# Side-chain replacements in an antibody Fv designed against a Marchantia leucine-rich repeat protein

## The starting design and its pose

The starting design was an antibody Fv of 221 residues, directed at the leucine-rich repeat-containing N-terminal plant-type domain-containing protein of Marchantia polymorpha. Every structure here was computed, and every statement about binding is a prediction drawn from a modelled interface, not a measurement.

Target sequence, possibly a single domain of the protein: MNQAKATWICALLLMWSFTGSATQNQTVGEEEQALLNQKEKLNDYFGNLISWTTAAGLSACQWFHIGCSNGSVTNITLGGRQLSGSLACDLGRLRSLQRLEMQDNSITEEIPWALGMATRLQHVNLSNNWLTGGIPHSLSKLPHLRSIDLSNNNLTGIAPKFRKGVYVNVAGNPLLRSC

Starting design: VH: QVQLQQSDAELVKPGASVKISCKASGYNLTNSFFHWAKQKPEQGLEWIGYINPRNGRAKYNEKFKGKATLTADKSSSTAYMQLNSLTSEDSAVYFCKRDHSRHWGQGTTLTVSS VL: DIQMTQSPASLSVSVGETVTITCRASENIYSLLAWYQQKQGKSPQLLVYAASNLADGVPSRFSGSGSGTQYSLKINSLQSEDFGSYYCQHPDNATTTFGGGTRLEIK

Binder residues carry the prefix H: or L: for the heavy or light chain, and target residues carry none. Numbering runs sequentially along each chain and follows no antibody scheme.

The Fv sat on a surface made largely of target loops. H:Phe33 lay against Asp104, Asn105, Asn128 and Trp130, while H:Asn52 hydrogen-bonded to Asn128, H:Arg54 leaned on Trp130 and H:Lys59 formed a salt bridge with Asp104. H:Asp99 and H:His100 met Gln82, as did L:Asn93. Elsewhere in the light chain, L:Tyr30 and L:Leu32 covered Phe64, L:Pro91 rested on Phe46, and the framework residue L:Leu46 reached Tyr45.

## CDR-L3 at Gly80 and the flanking loops

Step 1 put leucine in place of L:Asn93 in CDR-L3, and can be thought of as an upgrade to predicted binding. The asparagine had hydrogen-bonded to Gln82 and to the backbone of Gly80. Leucine bonded to Gly80 backbone to backbone and lay against Gly80 and Asp104. L:Tyr49 and L:Ala50 also gained contact with Gly47, although the H:Lys59 salt bridge, a backbone bond from H:His100 to Gln82 and the L:Leu32 contact with Phe64 were lost.

Close packing may have been worth more here than the amide's hydrogen bonds, which must compete with water. The replacement was carried forward.

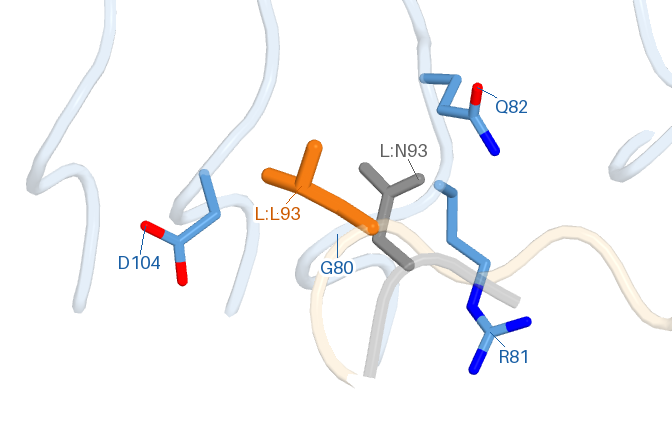
Leucine in place of L:Asn93, with the old side chain in gray, the new one in orange, and target residues Gly80, Arg81, Gln82 and Asp104 in blue. Dashes in these pictures mark polar contacts in a single prediction; some don't hold up in repeat predictions, and the text doesn't count them.

Introduced together in step 2, leucine in place of H:Thr30, lysine in place of H:Arg102 and valine in place of L:Leu32 improved the predicted affinity over the best design so far. In CDR-H1, H:Leu30 kept a backbone hydrogen bond to Trp130, and in CDR-H3 the lysine only grazed Tyr45, as the arginine had. In CDR-L1, the shorter valine stayed on Asn48 but exchanged Phe46 and Arg81 for Gly47 and Phe64.

H:Asn52 and H:Asn55 gained hydrogen bonds to Asn128 and the H:Lys59 salt bridge returned, while L:Tyr49 and L:Ala50 left Gly47. The valine changed its contacts most, but the gain could not be assigned to any one replacement. All three were kept.

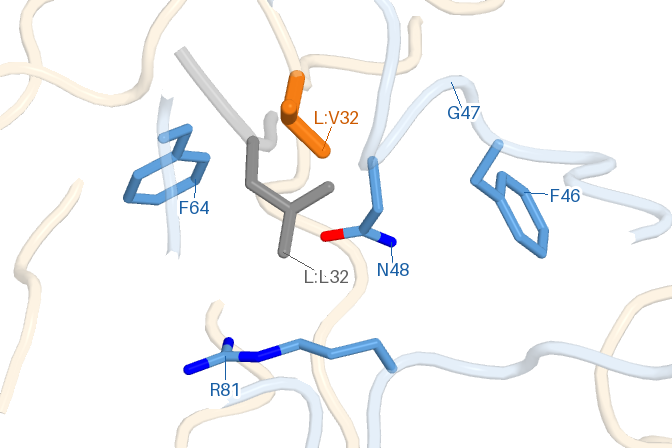
Valine in place of L:Leu32, shown with Phe46, Gly47, Asn48, Phe64 and Arg81.

## The heavy chain at Gln82, Asp104 and Ser106

In step 3, glutamate in place of H:His100 in CDR-H3 lowered predicted binding. Like the histidine, it lay against Gln82 and bonded to it through the backbone, and it added a hydrogen bond to Ser106. The contacts therefore did not explain the decline, though partly burying a carboxylate may have cost more than the new bond returned. Histidine was retained.

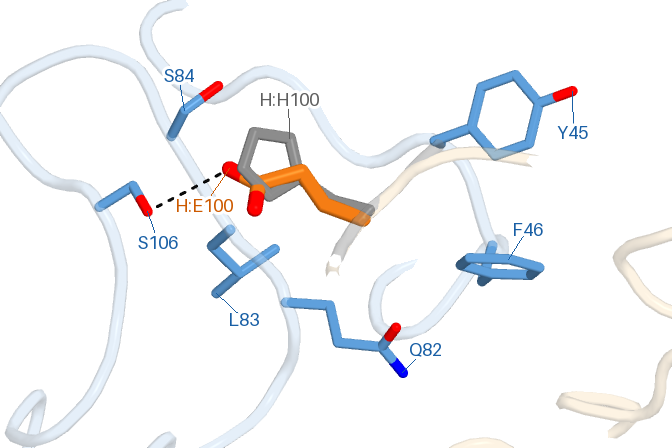
Glutamate in place of H:His100, with Tyr45, Phe46, Gln82 and Ser106 among the target residues drawn.

The step 4 variant, with leucine in place of H:Tyr50 in CDR-H2, was modelled as a severely compromised binder. The tyrosine had hydrogen-bonded to Asp104, whereas the variant could not be placed reliably on the target. Leucine has neither the reach of the ring nor a hydroxyl to offer a carboxylate, which plausibly contributed. The variant was set aside.

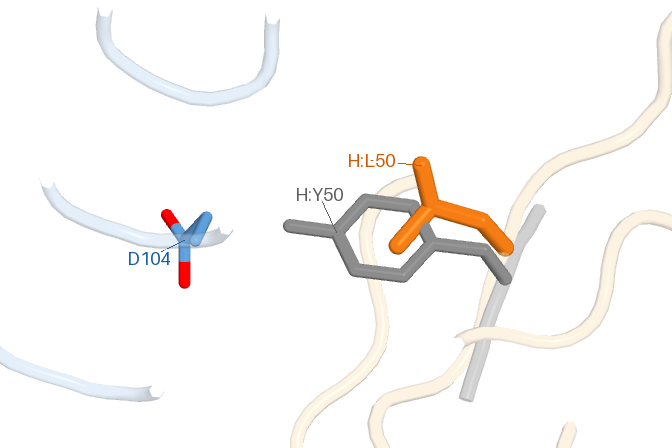
Leucine in place of H:Tyr50, shown with Asp104.

Step 5, leucine in place of H:His100, amounted to a large downgrade in predicted binding and was not kept. Leucine still met Gln82, but the backbone hydrogen bond disappeared, as did the contacts of L:Val32 with Gly47 and L:Leu93 with Asp104. A side chain can influence where its backbone sits, and leucine may have shifted the loop. This would fit the milder decline with glutamate, which preserved the bond.

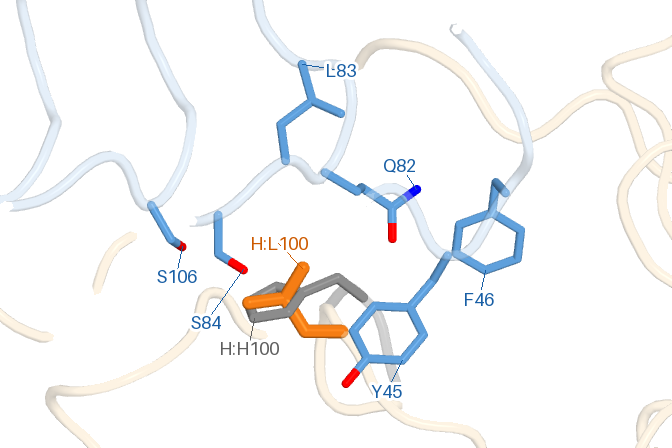
Leucine in place of H:His100, shown with Tyr45, Phe46, Gln82, Leu83, Ser84 and Ser106.

Introduced in step 6, aspartate in place of H:Ser32 in CDR-H1 left the computed affinity about the same. Serine had made only glancing contact with Trp130, and aspartate merely brushed Trp130 and Ser106. The position seemed peripheral enough to accept a charge with little cost or benefit. The best design so far kept its serine.

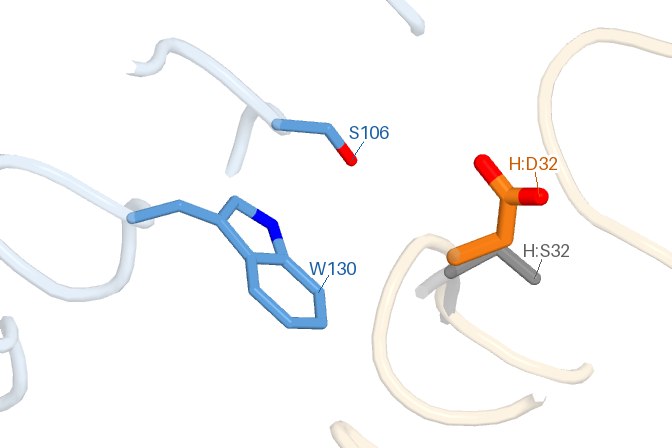
Aspartate in place of H:Ser32, shown with Ser106 and Trp130.

## CDR-H2 at Asn128 and the light-chain loops

Step 7 combined tyrosine in place of H:Asn52, tyrosine in place of H:Arg54 and isoleucine in place of L:Leu93, and lowered predicted binding sharply. Beforehand, H:Asn52 had hydrogen-bonded to Asn128, H:Arg54 had rested on Trp130, and L:Leu93 had contacted Gly80, Gln82 and Asp104. Afterwards no dependable binding mode emerged. The rings may have crowded CDR-H2, or the β-branched isoleucine may have disturbed the backbone bond to Gly80, but these effects were not separated. None of the three was adopted.

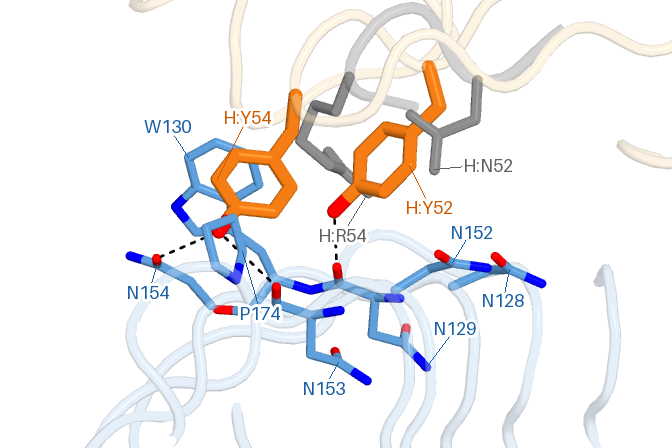
Tyrosines in place of H:Arg54 and H:Asn52, with Asn128, Trp130, Asn152 and Asn154 among the target residues drawn.

The step 8 variant carried valine in place of H:Asn52, tyrosine in place of H:Asn55 and lysine in place of L:Val32, and was predicted to be a much poorer binder. Both asparagines had hydrogen-bonded to Asn128, with H:Asn55 also touching Asn152, and L:Val32 had sat against Gly47, Asn48 and Phe64.

The variant's position on the target was too uncertain for new contacts to be read. Losing the amides and bringing a long, charged side chain toward Phe64 were both plausible causes. This combination was also dropped.

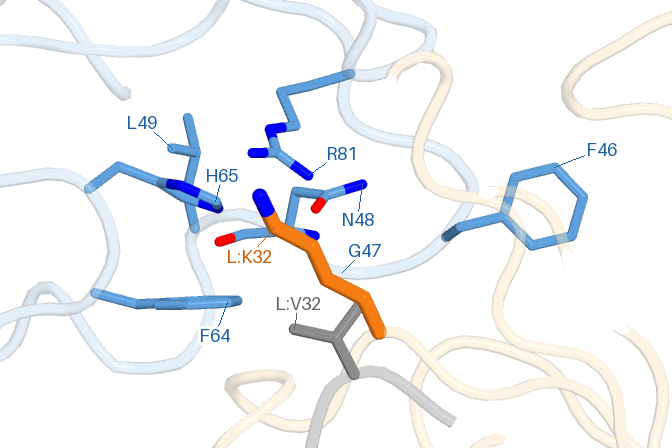
Lysine in place of L:Val32, with the variant laid onto the earlier design's pose near Gly47, Asn48, Phe64 and Arg81.

## Around Phe46, Phe64 and Asp104

Step 9, leucine in place of L:Pro91 in CDR-L3, represented a large downgrade in modelled binding. Proline had rested on Phe46, and the leucine variant yielded no trustworthy complex. A proline ring sits well against an aromatic face and also restrains the backbone, so the replacement may have cost both local fit and loop shape. Proline stayed.

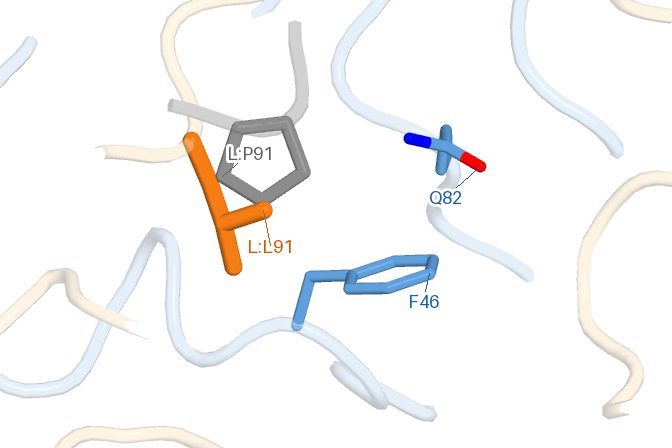
Leucine in place of L:Pro91, shown with Phe46 and Gln82.

Introduced in step 10, glycine in place of L:Tyr30 in CDR-L1 greatly compromised the predicted affinity. The tyrosine had lain across Ser51 and Phe64, while glycine scarcely reached Phe64. L:Asn28 gained contact with that ring, but L:Val32 and L:His90 lost theirs, and the salt bridge from H:Lys59 to Asp104 broke. The tyrosine, which was retained, appeared to organize the packing around Phe64 as well as contribute to it.

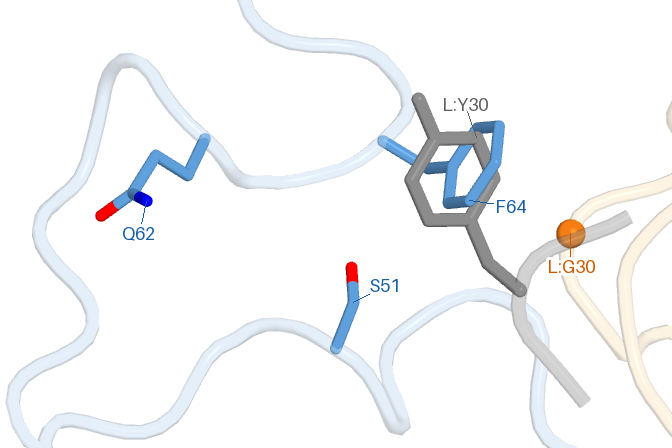
Glycine in place of L:Tyr30, shown with Ser51, Gln62 and Phe64.

In step 11, asparagine in place of H:Tyr50 reduced predicted binding and was not adopted. The hydrogen bond to Asp104 was lost, and the asparagine found no consistent partner on the target. Although it can donate a hydrogen bond, it was probably too short to span the gap. The penalty was smaller than with leucine, but both results suggested a need for polarity combined with reach.

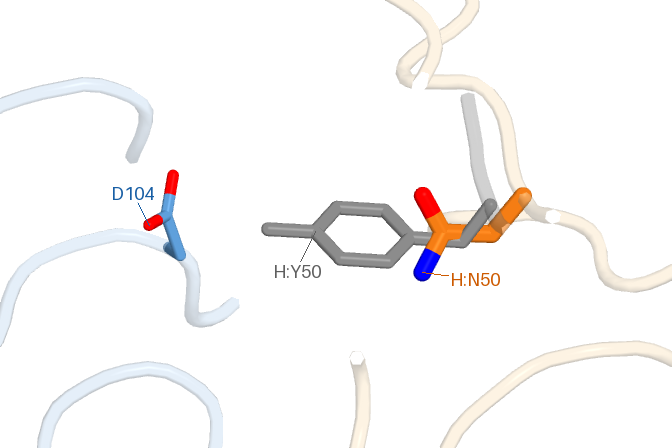
Asparagine in place of H:Tyr50, shown with Asp104.

The step 12 variant, with tyrosine in place of L:Asn28 in CDR-L1, behaved in the model as a weaker binder. Both side chains were only marginally in touch with Phe64, so the added ring gained no real packing. The contacts gave no reason for the decline, and asparagine was kept.

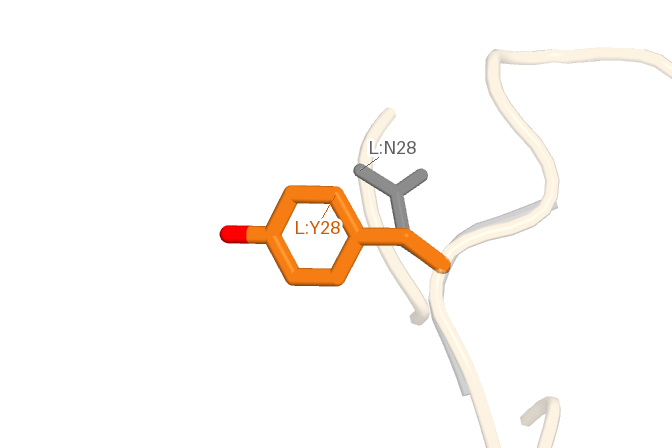
Tyrosine in place of L:Asn28, with no target residue near enough to be drawn.

## CDR-H3 at Tyr45 and CDR-H1 at Trp130

Step 13, proline in place of H:Lys102 in CDR-H3, counted as an upgrade to predicted binding. Lysine, like the arginine before it, had only skimmed Tyr45, whereas proline settled against it. A compact, nonpolar ring probably suited this aromatic residue better than a flexible, charged chain, and it may also have stiffened the loop. This variant became the best design so far.

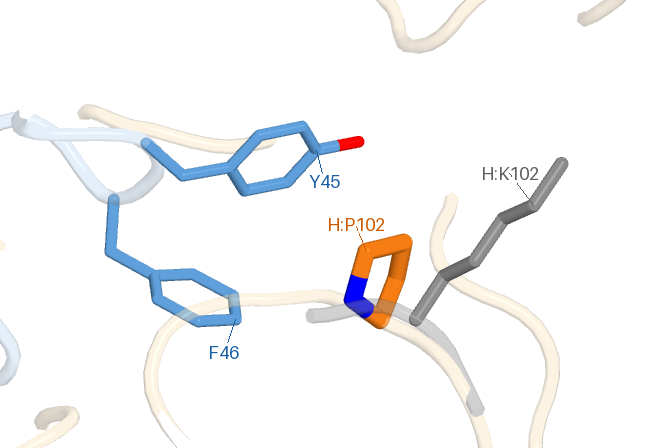
Proline in place of H:Lys102, shown with Tyr45 and Phe46.

Introduced together in step 14, tryptophan in place of H:Phe33, asparagine in place of H:Asp99 and phenylalanine in place of L:Ser31 gave a much lower computed affinity. In CDR-H1, tryptophan stayed against Asp104, Asn128 and Trp130, and hydrogen-bonded to Ser106 and the backbone of Asn105. H:Asn99 met Gln82 as the aspartate had, and in CDR-L1 the phenylalanine firmed up a faint contact with Ile50.

Elsewhere, however, H:Tyr50 lost its bond to Asp104, H:Asn52 lost its bond to Asn128, and L:Leu46 left Phe46. The local gains apparently came at the expense of the wider fit, and the set was discarded.

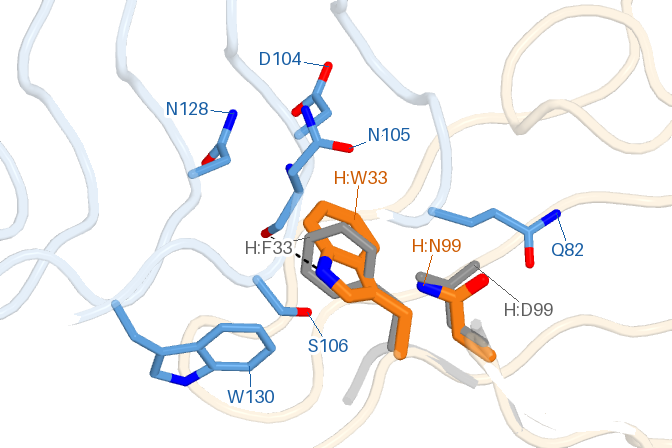
Tryptophan in place of H:Phe33 and asparagine in place of H:Asp99, shown with Gln82, Asp104, Asn105, Ser106, Asn128 and Trp130.

In step 15, methionine in place of H:Phe33, alanine in place of H:Ser101 and leucine in place of L:Ile29 lowered predicted binding greatly. Methionine kept Asp104 but lost Asn105, Asn128 and Trp130. The H:Asn52 bond to Asn128 and a salt bridge from H:Arg57 to Asp104 also disappeared. H:Ala101 and L:Leu29 remained at the fringes of Phe46 and Phe64, respectively, like their predecessors.

Loss of the flat ring was the most visible change, although the other replacements could have altered CDR-H3 or CDR-L1 from within. None was carried forward.

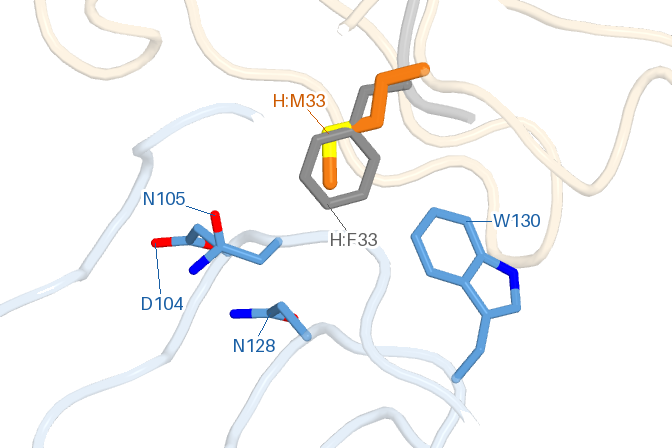
Methionine in place of H:Phe33, shown with Asp104, Asn105, Asn128 and Trp130.

The step 16 variant, with tryptophan in place of H:Phe33 as its only replacement, was modelled as a compromised binder and was not kept. Tryptophan again contacted Asp104, Asn128 and Trp130 and bonded to the Asn105 backbone. Yet the hydrogen bonds of H:Tyr50 and H:Asn52 and the salt bridge of H:Arg57 were lost, suggesting that the larger ring displaced CDR-H2 from its partners. The decline was smaller than in step 14, so one or both of the other replacements there had probably added to the loss.

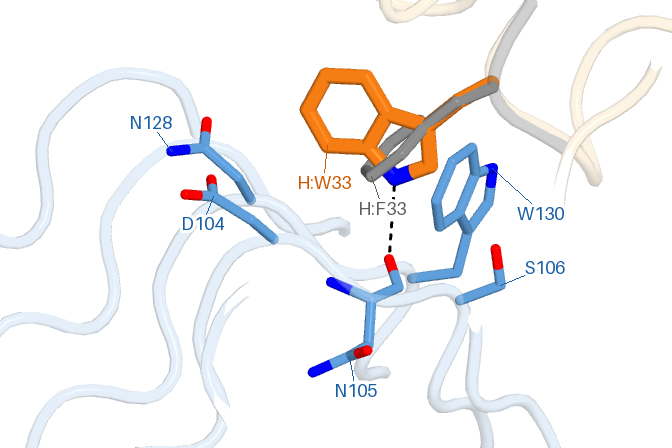
Tryptophan in place of H:Phe33, shown with Asp104, Asn105, Ser106, Asn128 and Trp130.

## The interface as a whole

The best design overall came from step 13 and differed from the start by H:Leu30, H:Pro102, L:Val32 and L:Leu93. Its predicted binding was far better than that of the starting design, although its interface was modelled with only moderate confidence.

Final design: VH: QVQLQQSDAELVKPGASVKISCKASGYNLLNSFFHWAKQKPEQGLEWIGYINPRNGRAKYNEKFKGKATLTADKSSSTAYMQLNSLTSEDSAVYFCKRDHSPHWGQGTTLTVSS VL: DIQMTQSPASLSVSVGETVTITCRASENIYSVLAWYQQKQGKSPQLLVYAASNLADGVPSRFSGSGSGTQYSLKINSLQSEDFGSYYCQHPDLATTTFGGGTRLEIK

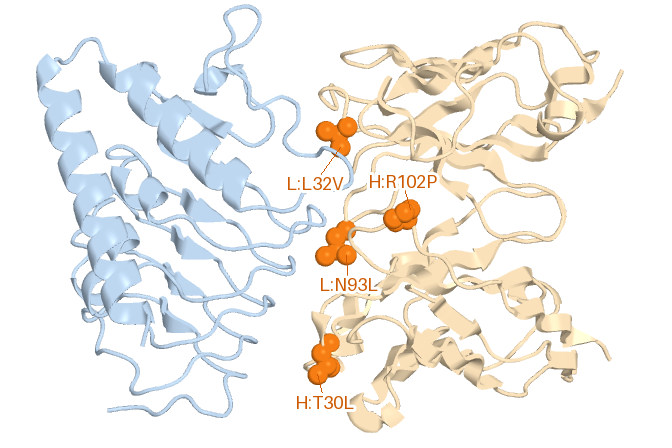
The whole final complex, with the target in pale blue, the binder in pale orange and the side chains that differ from the start as orange spheres.

The predictions favored well-fitted, largely nonpolar cover for the target's aromatic residues: H:Pro102 on Tyr45, L:Pro91 on Phe46, L:Tyr30 on Phe64 and H:Phe33 on Trp130. They also preferred L:Leu93 to asparagine beside Gly80. L:Val32 joined the packing on Phe64, but its benefit, like that of H:Leu30, was never isolated.

At the target's polar residues, the favored design offered a long hydrogen-bond donor to Asp104 (H:Tyr50), a small amide to Asn128 (H:Asn52) and a histidine whose backbone bonded to Gln82 (H:His100). Salt bridges from H:Arg57 to Asp104 and from L:Asp92 to Arg81 accompanied these, though neither position was varied.

The predictions disfavored removing the rings of H:Tyr50, H:His100, L:Tyr30 or L:Pro91, enlarging H:Phe33 or L:Asn28, and the combinations that replaced the asparagines facing Asn128. On this surface, an added hydrogen bond did not by itself improve predicted binding, and the single replacements that helped both brought a nonpolar side chain of modest size against the target.